Scientist: The target is the cyanophage baseplate Pam3 plug gp18 domain-containing protein from Mannheimia, possibly a single domain of it: MDLYHIPLKAVANQRVHCQIEGQELEITLHTRLDNRLYISLKCNKQPIVYNRICQNLTPLIDVDYLPIKGVLFFRDSQGNQDPDYKELGKRYRLYWGG

The starting binder is a 119-residue nanobody: EVQLVESGGGVVQPGGSLRLSCAASGSITNPDIMAWYRQAPGKQRELVALIFFNGFTRSADSVKGRFTISRVNAKDTVYLQMNSLRPEDTALYYCYMRVLRGDPSPEYWGQGTLVTVSS

A model of the two together, with the target as the first chain:
């Protein structure tokens, strides 16, 4: 499995643009009042995920019918905690697997 | 070197069932991802199913509802239950495991077990 580590900044809100194998991916991350991290995604300008809570080792693209070659997920590199904004990009790493 | 060893392949009639299993020959210590890949004659290797350490799974559309991946974390063992087998499922099936703790993240491949579905 080829994994791409998507670089993130340790901030409460951000929008990241990247390309993976010719697909334009727009990632919007924001921290809400529950102090939890949420994600919205566009792939080639098409919205595919809206305001999903981020959980450790939990696929973020929930189109139920996603071809198996694309998995987006967070991994806590030091334990099994859900990501929060304070350690994004270091402890809490976002991967795309294709 | 750690190697993954698959078992459970064989010849089966269409509509039949097989269960594949895979275990490490040494210690890998809690792989984050375990998966099954397959390669049919003349085709590219493709992902069949994956399972995360916490039990979340994904399957290829072609096997959804027929194949079920599972794992036993205490044994670093992954299984593929294959039901309603079709001739199109004929392939060499490979076990895969990946650790995402650390940098770089080590990955491991099995040598494959042959599944033949023939009428």
């Amino acid at each position: 499995m080829d994994l791409y580590h998507i670089p993130l900044k340790a901030v409460a809100n951000q929008r990241v643009h990247c390309q993976i194998e010719g697909q334009e991916l727009e990632i919007t991350l924001h921290t809400r009042l529950d102090n939890r991290l949420y994600i919205s995604l566009k792939c080639n300008k098409q919205p595919i995920v809206y305001n999903r809570i981020c959980q450790n080792l939990t696929p973020l693209i929930d189109v139920d019918y996603l071809p198996i070659k694309g998995v987006l997920f967070f991994r806590d590199s030091q334990g099994n905690q859900d990501p929060d904004y304070k350690e994004l990009g270091k402890r809490y790493r976002l991967y795309w697997g294709g | 070197e750690v190697q993954l060893v698959e078992s459970g392949g064989g010849v089966v009639q269409p509509g039949g069932s097989l269960r594949l299993s895979c275990a490490a020959s040494g210690s890998i210590t809690n792989p984050d991802i375990m998966a099954w890949y397959r390669q049919a004659p003349g085709k590219q290797r493709e992902l069949v199913a994956l399972i995360f350490f916490n039990g979340f799974t994904r399957s290829a559309d072609s096997v959804k509802g027929r194949f079920t991946i599972s794992r036993v974390n205490a044994k670093d063992t992954v299984y593929l239950q294959m039901n309603s087998l079709r001739p199109e499922d004929t392939a060499l099936y490979y076990c895969y495991m990946r650790v995402l703790r650390g940098d770089p993240s080590p990955e491991y491949w099995g040598q494959g077990t042959l599944v033949t579905v023939s009428s």

How does it sit?

Colleague: Every structure and binding effect here is a model's prediction, so none counts as an experimental finding. Numbering runs sequentially along each chain, without an antibody scheme.

In the binder's CDR2, F52 rests on target L57, P59 and F73, with L50 against target V71 and F56 against target T58 and P59. Binder D32 in CDR1 forms a salt bridge with target R75. CDR3 reaches from the target's N-terminal M1 and L3 across to F73 and R75.

Scientist: What does F52M do to that grip on target L57, P59 and F73?

Colleague: Predicted binding is weaker, so the start remains the running best. Methionine keeps target P59 and F73 but loses L57, although that loss need not be the cause.

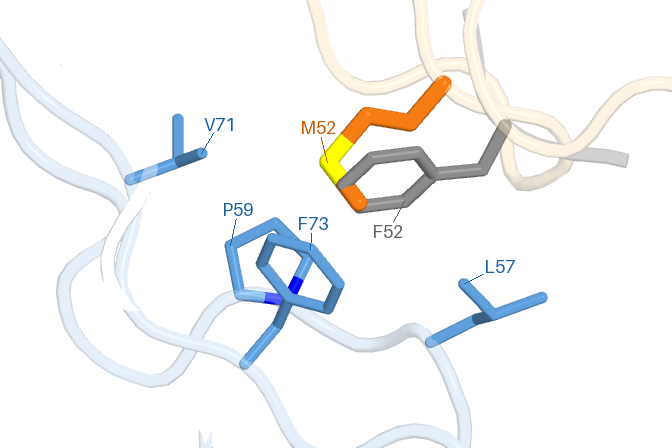
Binder F52M, old side chain gray and new orange, with target L57, P59, V71 and F73 in blue. Throughout, dashed lines are the polar contacts of just the one model drawn; the text counts only contacts that most of the models share.

Scientist: Binder F53 grazes target L57, and binder R58 hydrogen-bonds to the backbone of target I61. What about F53L with R58K?

Colleague: Predicted affinity rises, making this mutant the running best. L53 still grazes target L57, while K58 lies against target V71. Binder L100 gains target Y95 and binder G102 a backbone hydrogen bond with target S77, though binder R98 loses its bond to target M1. The loops may settle better, but neither replacement can be credited alone.

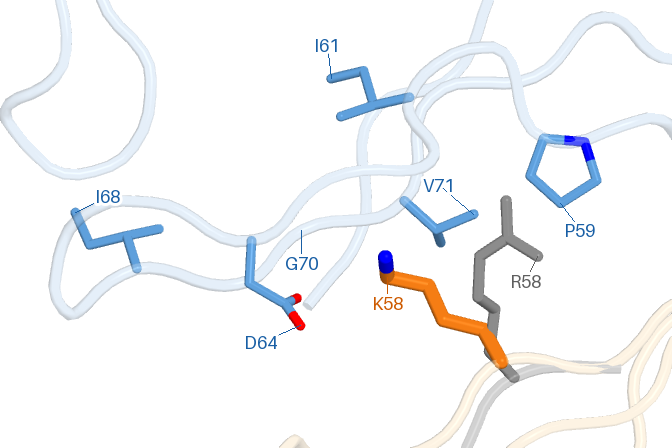
Binder R58K near target I61, D64, G70 and V71.

Scientist: And F52Y with Y96M? Binder F52 covers target L57, P59 and F73, and binder Y96 touches target M1.

Colleague: The pair is predicted to destabilize the complex and is dropped. Those contacts survive and Y52 adds target V71, but CDR3 trades contacts, with binder L100 leaving target L3. That shift, or a hydroxyl on a nonpolar patch, may be the cost.

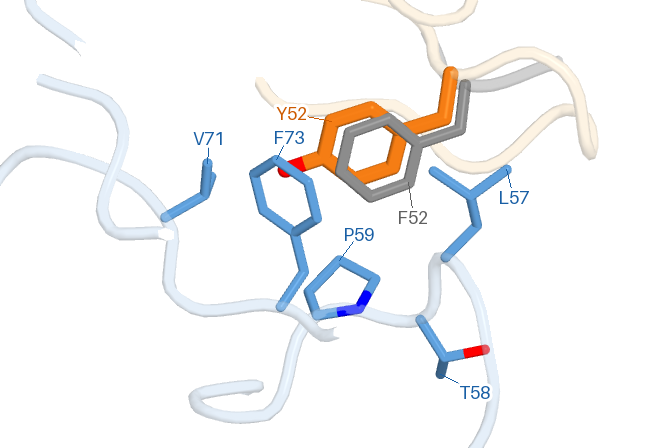
Binder F52Y against target L57, P59, V71 and F73.

Scientist: How does F52L fare on the same three target residues?

Colleague: Predicted binding is about unchanged, and F52 stays. Leucine keeps only target P59, while binder N54 now leans on target L57. Leucine loses more than methionine yet fares better, so these contacts alone don't explain the outcomes.

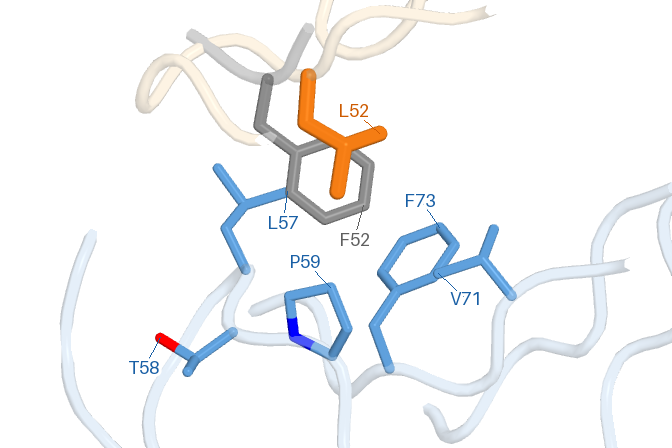
Binder F52L against target L57, P59, V71 and F73.

Scientist: Take I33V, L53F and R101G together. The old residues respectively touch target M1, graze L57 and lie against R75 despite sharing its charge.

Colleague: This mutant is predicted to bind far worse and is discarded. V33 and F53 touch much the same spots, but G101 hardly reaches target R75. The binder's contact with target Y95 and backbone bond with S77 disappear, although other hydrogen bonds form. Glycine may loosen CDR3, but its effect isn't isolated.

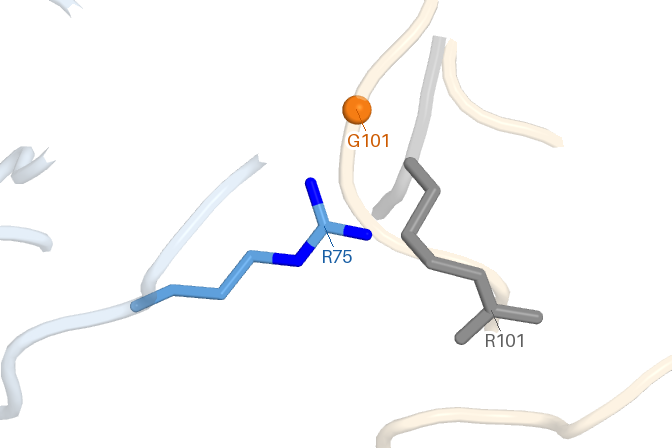
Binder R101G beside target R75, with the old binder laid onto the new pose.

Scientist: Binder N54 hydrogen-bonds to the backbone of target L57, and binder E107 brushes target M1. What happens with N54W and E107V?

Colleague: Predicted affinity falls, so neither is kept. W54 spreads over target L57, P59 and F73, and V107 makes no lasting contact. Binder F52 loses target L57, suggesting that tryptophan competes for its space while giving up a hydrogen bond.

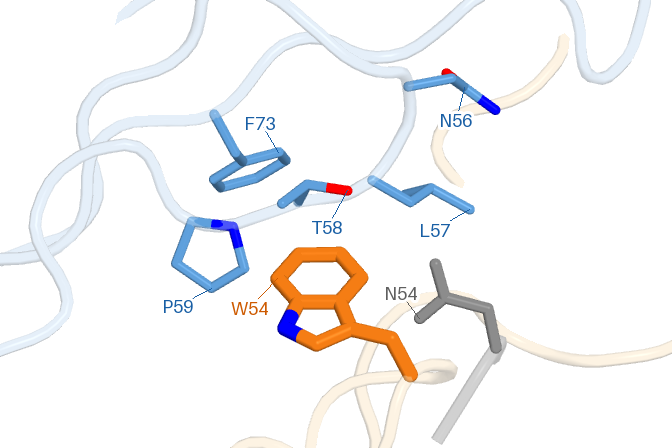
Binder N54W among target N56, L57, P59 and F73.

Scientist: What about F56P with E107Q? Binder F56 lies on target T58 and P59, while binder E107 only skims target M1.

Colleague: Together they are predicted to stabilize the complex, and both join the running best. P56 keeps just target T58, and Q107 still skims target M1. Binder Y37 gains a hydrogen bond to the backbone of target G98, and binder N54 moves its bond from target L57 to N56. The benefit may come from this resettling.

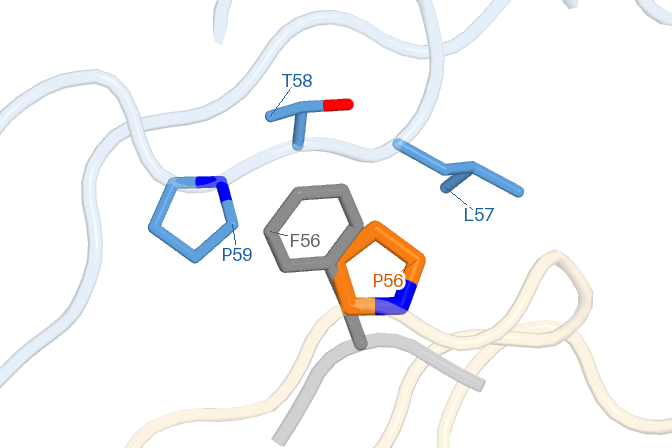
Binder F56P beside target L57, T58 and P59.

Scientist: Binder G102 now has only a glancing contact with target S77. What does G102L do?

Colleague: Predicted affinity holds roughly level, and glycine stays. Leucine finds no steady partner, so its extra bulk probably goes unused.

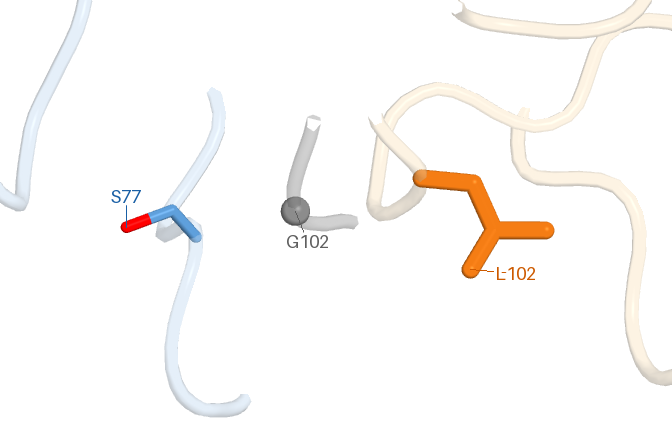
Binder G102L near target S77.

Scientist: Consider I33L, L53F and R101G. Binder I33 touches target M1 and F73, L53 skims target L57 and N80, and R101 lies against target R75.

Colleague: By the model, this mutant is far less likely to bind, and it is set aside. Its placement is too uncertain to read contacts. It shares L53F and R101G with the earlier triple mutant, and both alter I33, so the cause remains unresolved.

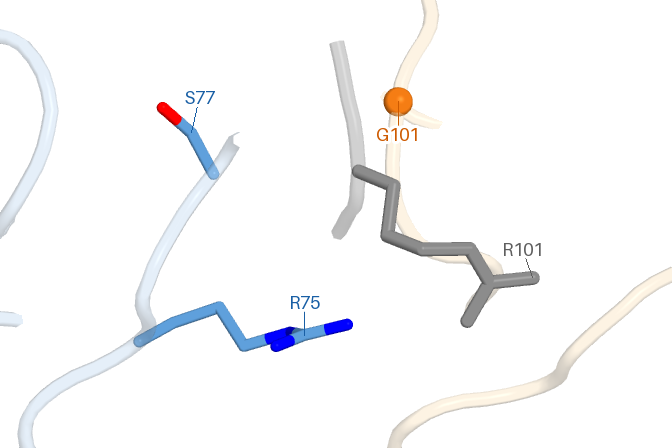
Binder R101G near target R75 and S77, with the mutant laid onto the earlier design's pose.

Scientist: And D32N, N54E and Y96Q? The old residues supply, in order, the salt bridge to target R75, a hydrogen bond to target N56's backbone and contact with target M1.

Colleague: Predicted binding is much weaker, leaving the running best unchanged. No reliable arrangement emerges. Losing the salt bridge is a plausible reason, but either other replacement could contribute.

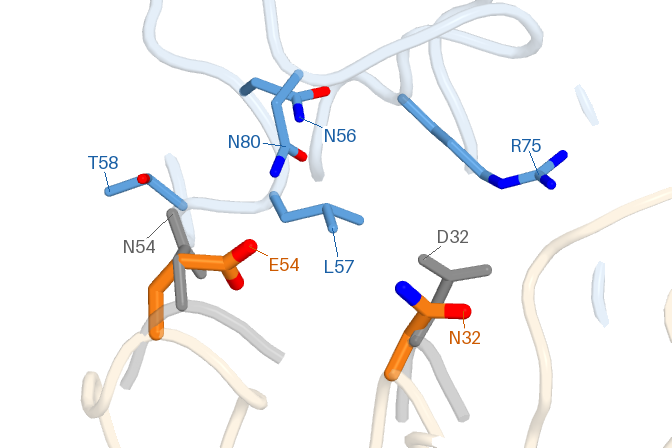
Binder N54E and D32N with target N56, L57, R75 and N80.

Scientist: Binder R98 rests on target L3, and binder R101 on target R75. What follows from R98K with R101G?

Colleague: The mutant is predicted to bind worse and isn't kept. K98 retains target L3, G101 scarcely meets target R75, and binder Y37 loses its bond to target G98. Every mutant carrying R101G fares poorly, which fits an overly flexible loop without proving it.

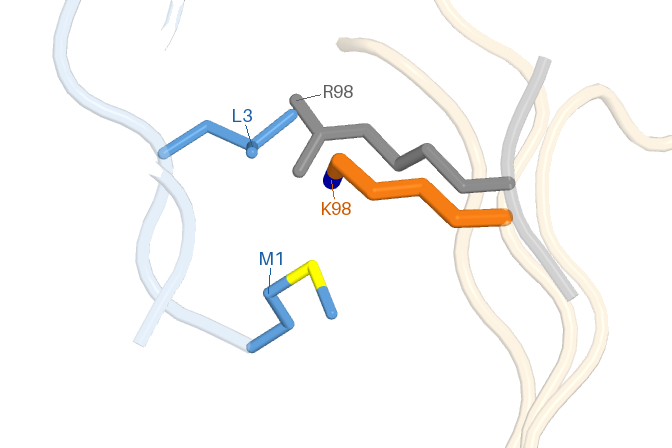
Binder R98K beside target M1 and L3.

Scientist: Binder F52 now spans target L57, T58, P59, V71 and F73, and binder K58 meets target G70 and V71. What about F52Y with K58A?

Colleague: Predicted affinity falls sharply, so both old residues stay. The model cannot place this mutant with confidence. Alanine probably gives up lysine's packing, perhaps compounding an awkward tyrosine hydroxyl.

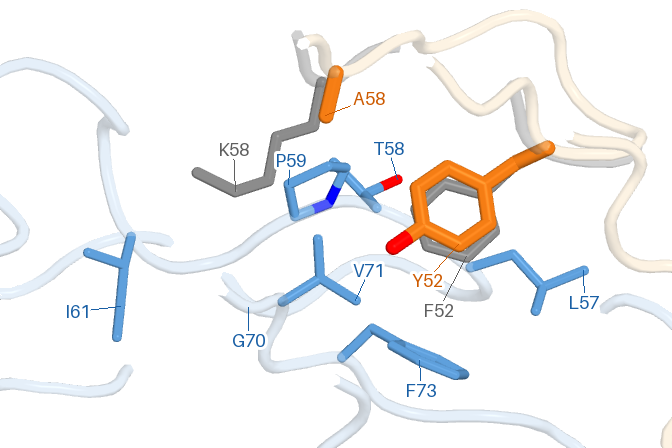
Binder F52Y and K58A with target L57, P59, G70, V71 and F73.

Scientist: Suppose F52Y, on that same patch, comes with Y96R, where the tyrosine touches target M1?

Colleague: That is predicted to destabilize the complex greatly, and the running best stands. There is no dependable structure to inspect. Arginine might be unwelcome near the target's positive amino terminus, though F52Y also recurs in unfavorable mutants.

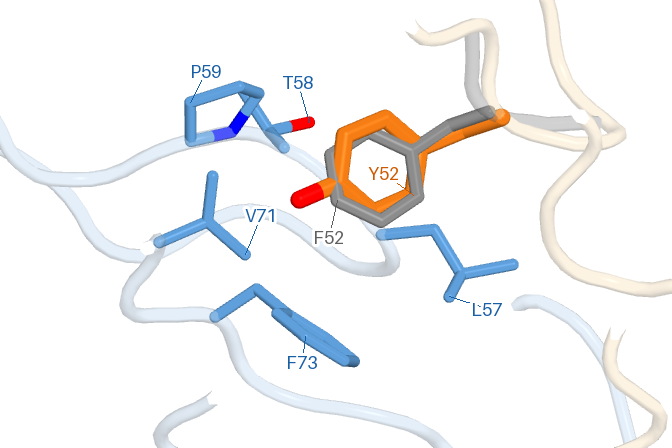
Binder F52Y with target L57, T58, P59, V71 and F73.

Scientist: How about R98T with L100G? Binder R98 contacts target L3, and binder L100 covers target F73 and R75.

Colleague: Predicted binding stays about the same, and neither is adopted. G100 only brushes target R75, D76 and S77, but binder T98 and the backbone of binder V99 hydrogen-bond to target R75. Binder R101's charge also no longer sits near that arginine. These polar gains may offset the lost packing.

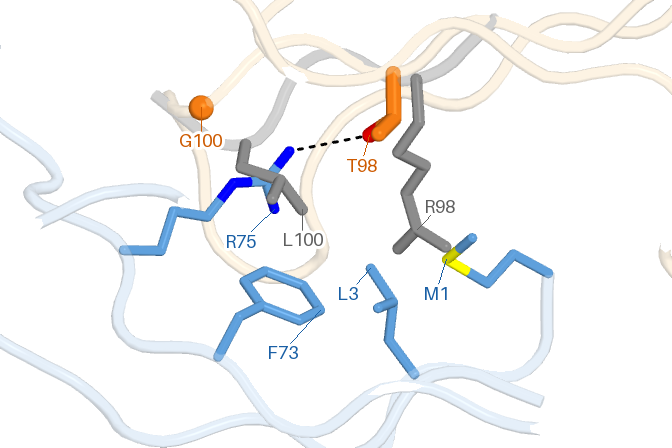
Binder L100G and R98T with target M1, L3, F73 and R75.

Scientist: Binder P56 sits against target T58. What does P56N do?

Colleague: Predicted binding is stronger, and this becomes the running best. The new asparagine hydrogen-bonds to target T58 and the backbone of target L57, and binder N54 regains its own bond to that backbone. With just one replacement, the inference is cleaner: this target loop seems to reward a small polar partner.

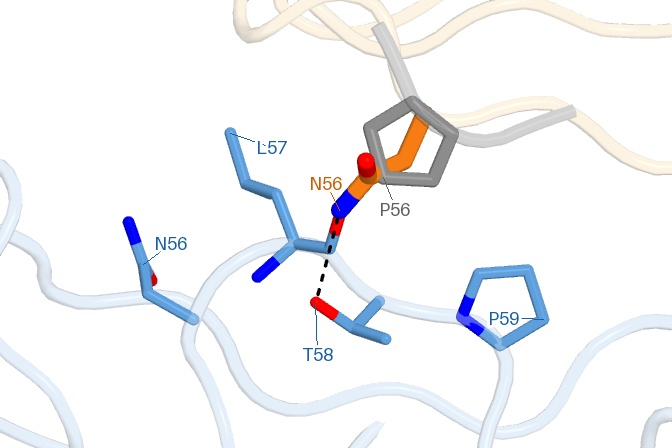
Binder P56N beside target N56, L57, T58 and P59.

Scientist: And Y96N, R98L and R101S? Binder Y96 touches target M1, R98 bonds to that residue's backbone and rests on target L3, and R101 sits near the like-charged target R75.

Colleague: This mutant is predicted to bind better, and all three are kept. Binder N96 and Q107 hydrogen-bond to target M1's backbone, L98 lies on target L3, and L100 regains target Y95. S101 hardly touches target R75. Removing two arginines may ease repulsion, and leucine suits a nonpolar neighbor, but the contributions can't be separated.

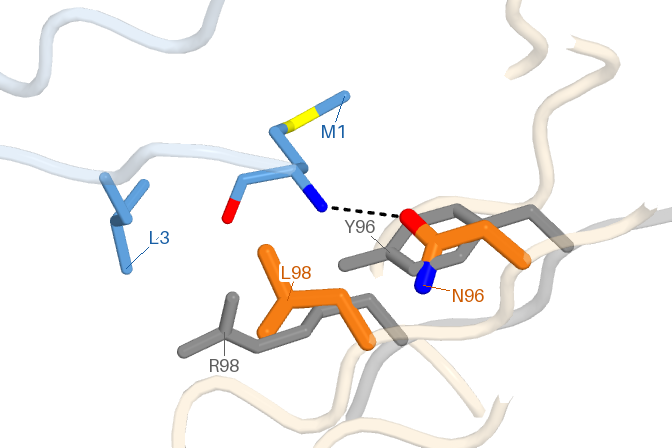
Binder R98L and Y96N beside target M1 and L3.

Scientist: Which design is best overall?

Colleague: That one, with far stronger predicted binding than the start and a confidently modelled interface. It carries F53L, F56N, R58K, Y96N, R98L, R101S and E107Q: EVQLVESGGGVVQPGGSLRLSCAASGSITNPDIMAWYRQAPGKQRELVALIFLNGNTKSADSVKGRFTISRVNAKDTVYLQMNSLRPEDTALYYCNMLVLSGDPSPQYWGQGTLVTVSS

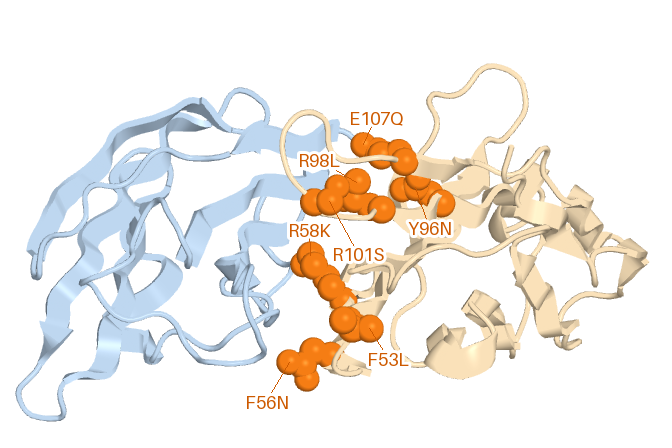
The whole final complex, target pale blue and binder pale orange, with side chains that differ from the start as orange spheres.

Scientist: What does this target want from a binder?

Colleague: The predictions favor a nonpolar center edged with polar contacts. Binder I33, L50, F52, L98 and L100 cover target M1, L3, L57, P59, V71 and F73. Leucine is tolerated at binder position 52, and L100 can give way to glycine alongside R98T.

Around that center, they favor asparagines at binder positions 54 and 56 for the target loop from N56 to T58, with position 56 best supported. Amides at binder positions 96 and 107 bond to target M1's backbone, and binder Y37 to target G98's. Binder D32 pairs with target R75, and binder K58 and K64 with target D64.

The predictions disfavor methionine at binder position 52. They also argue against F52Y, N54W, R101G and removing D32's charge or K58's long side chain, though that evidence comes only from combined replacements.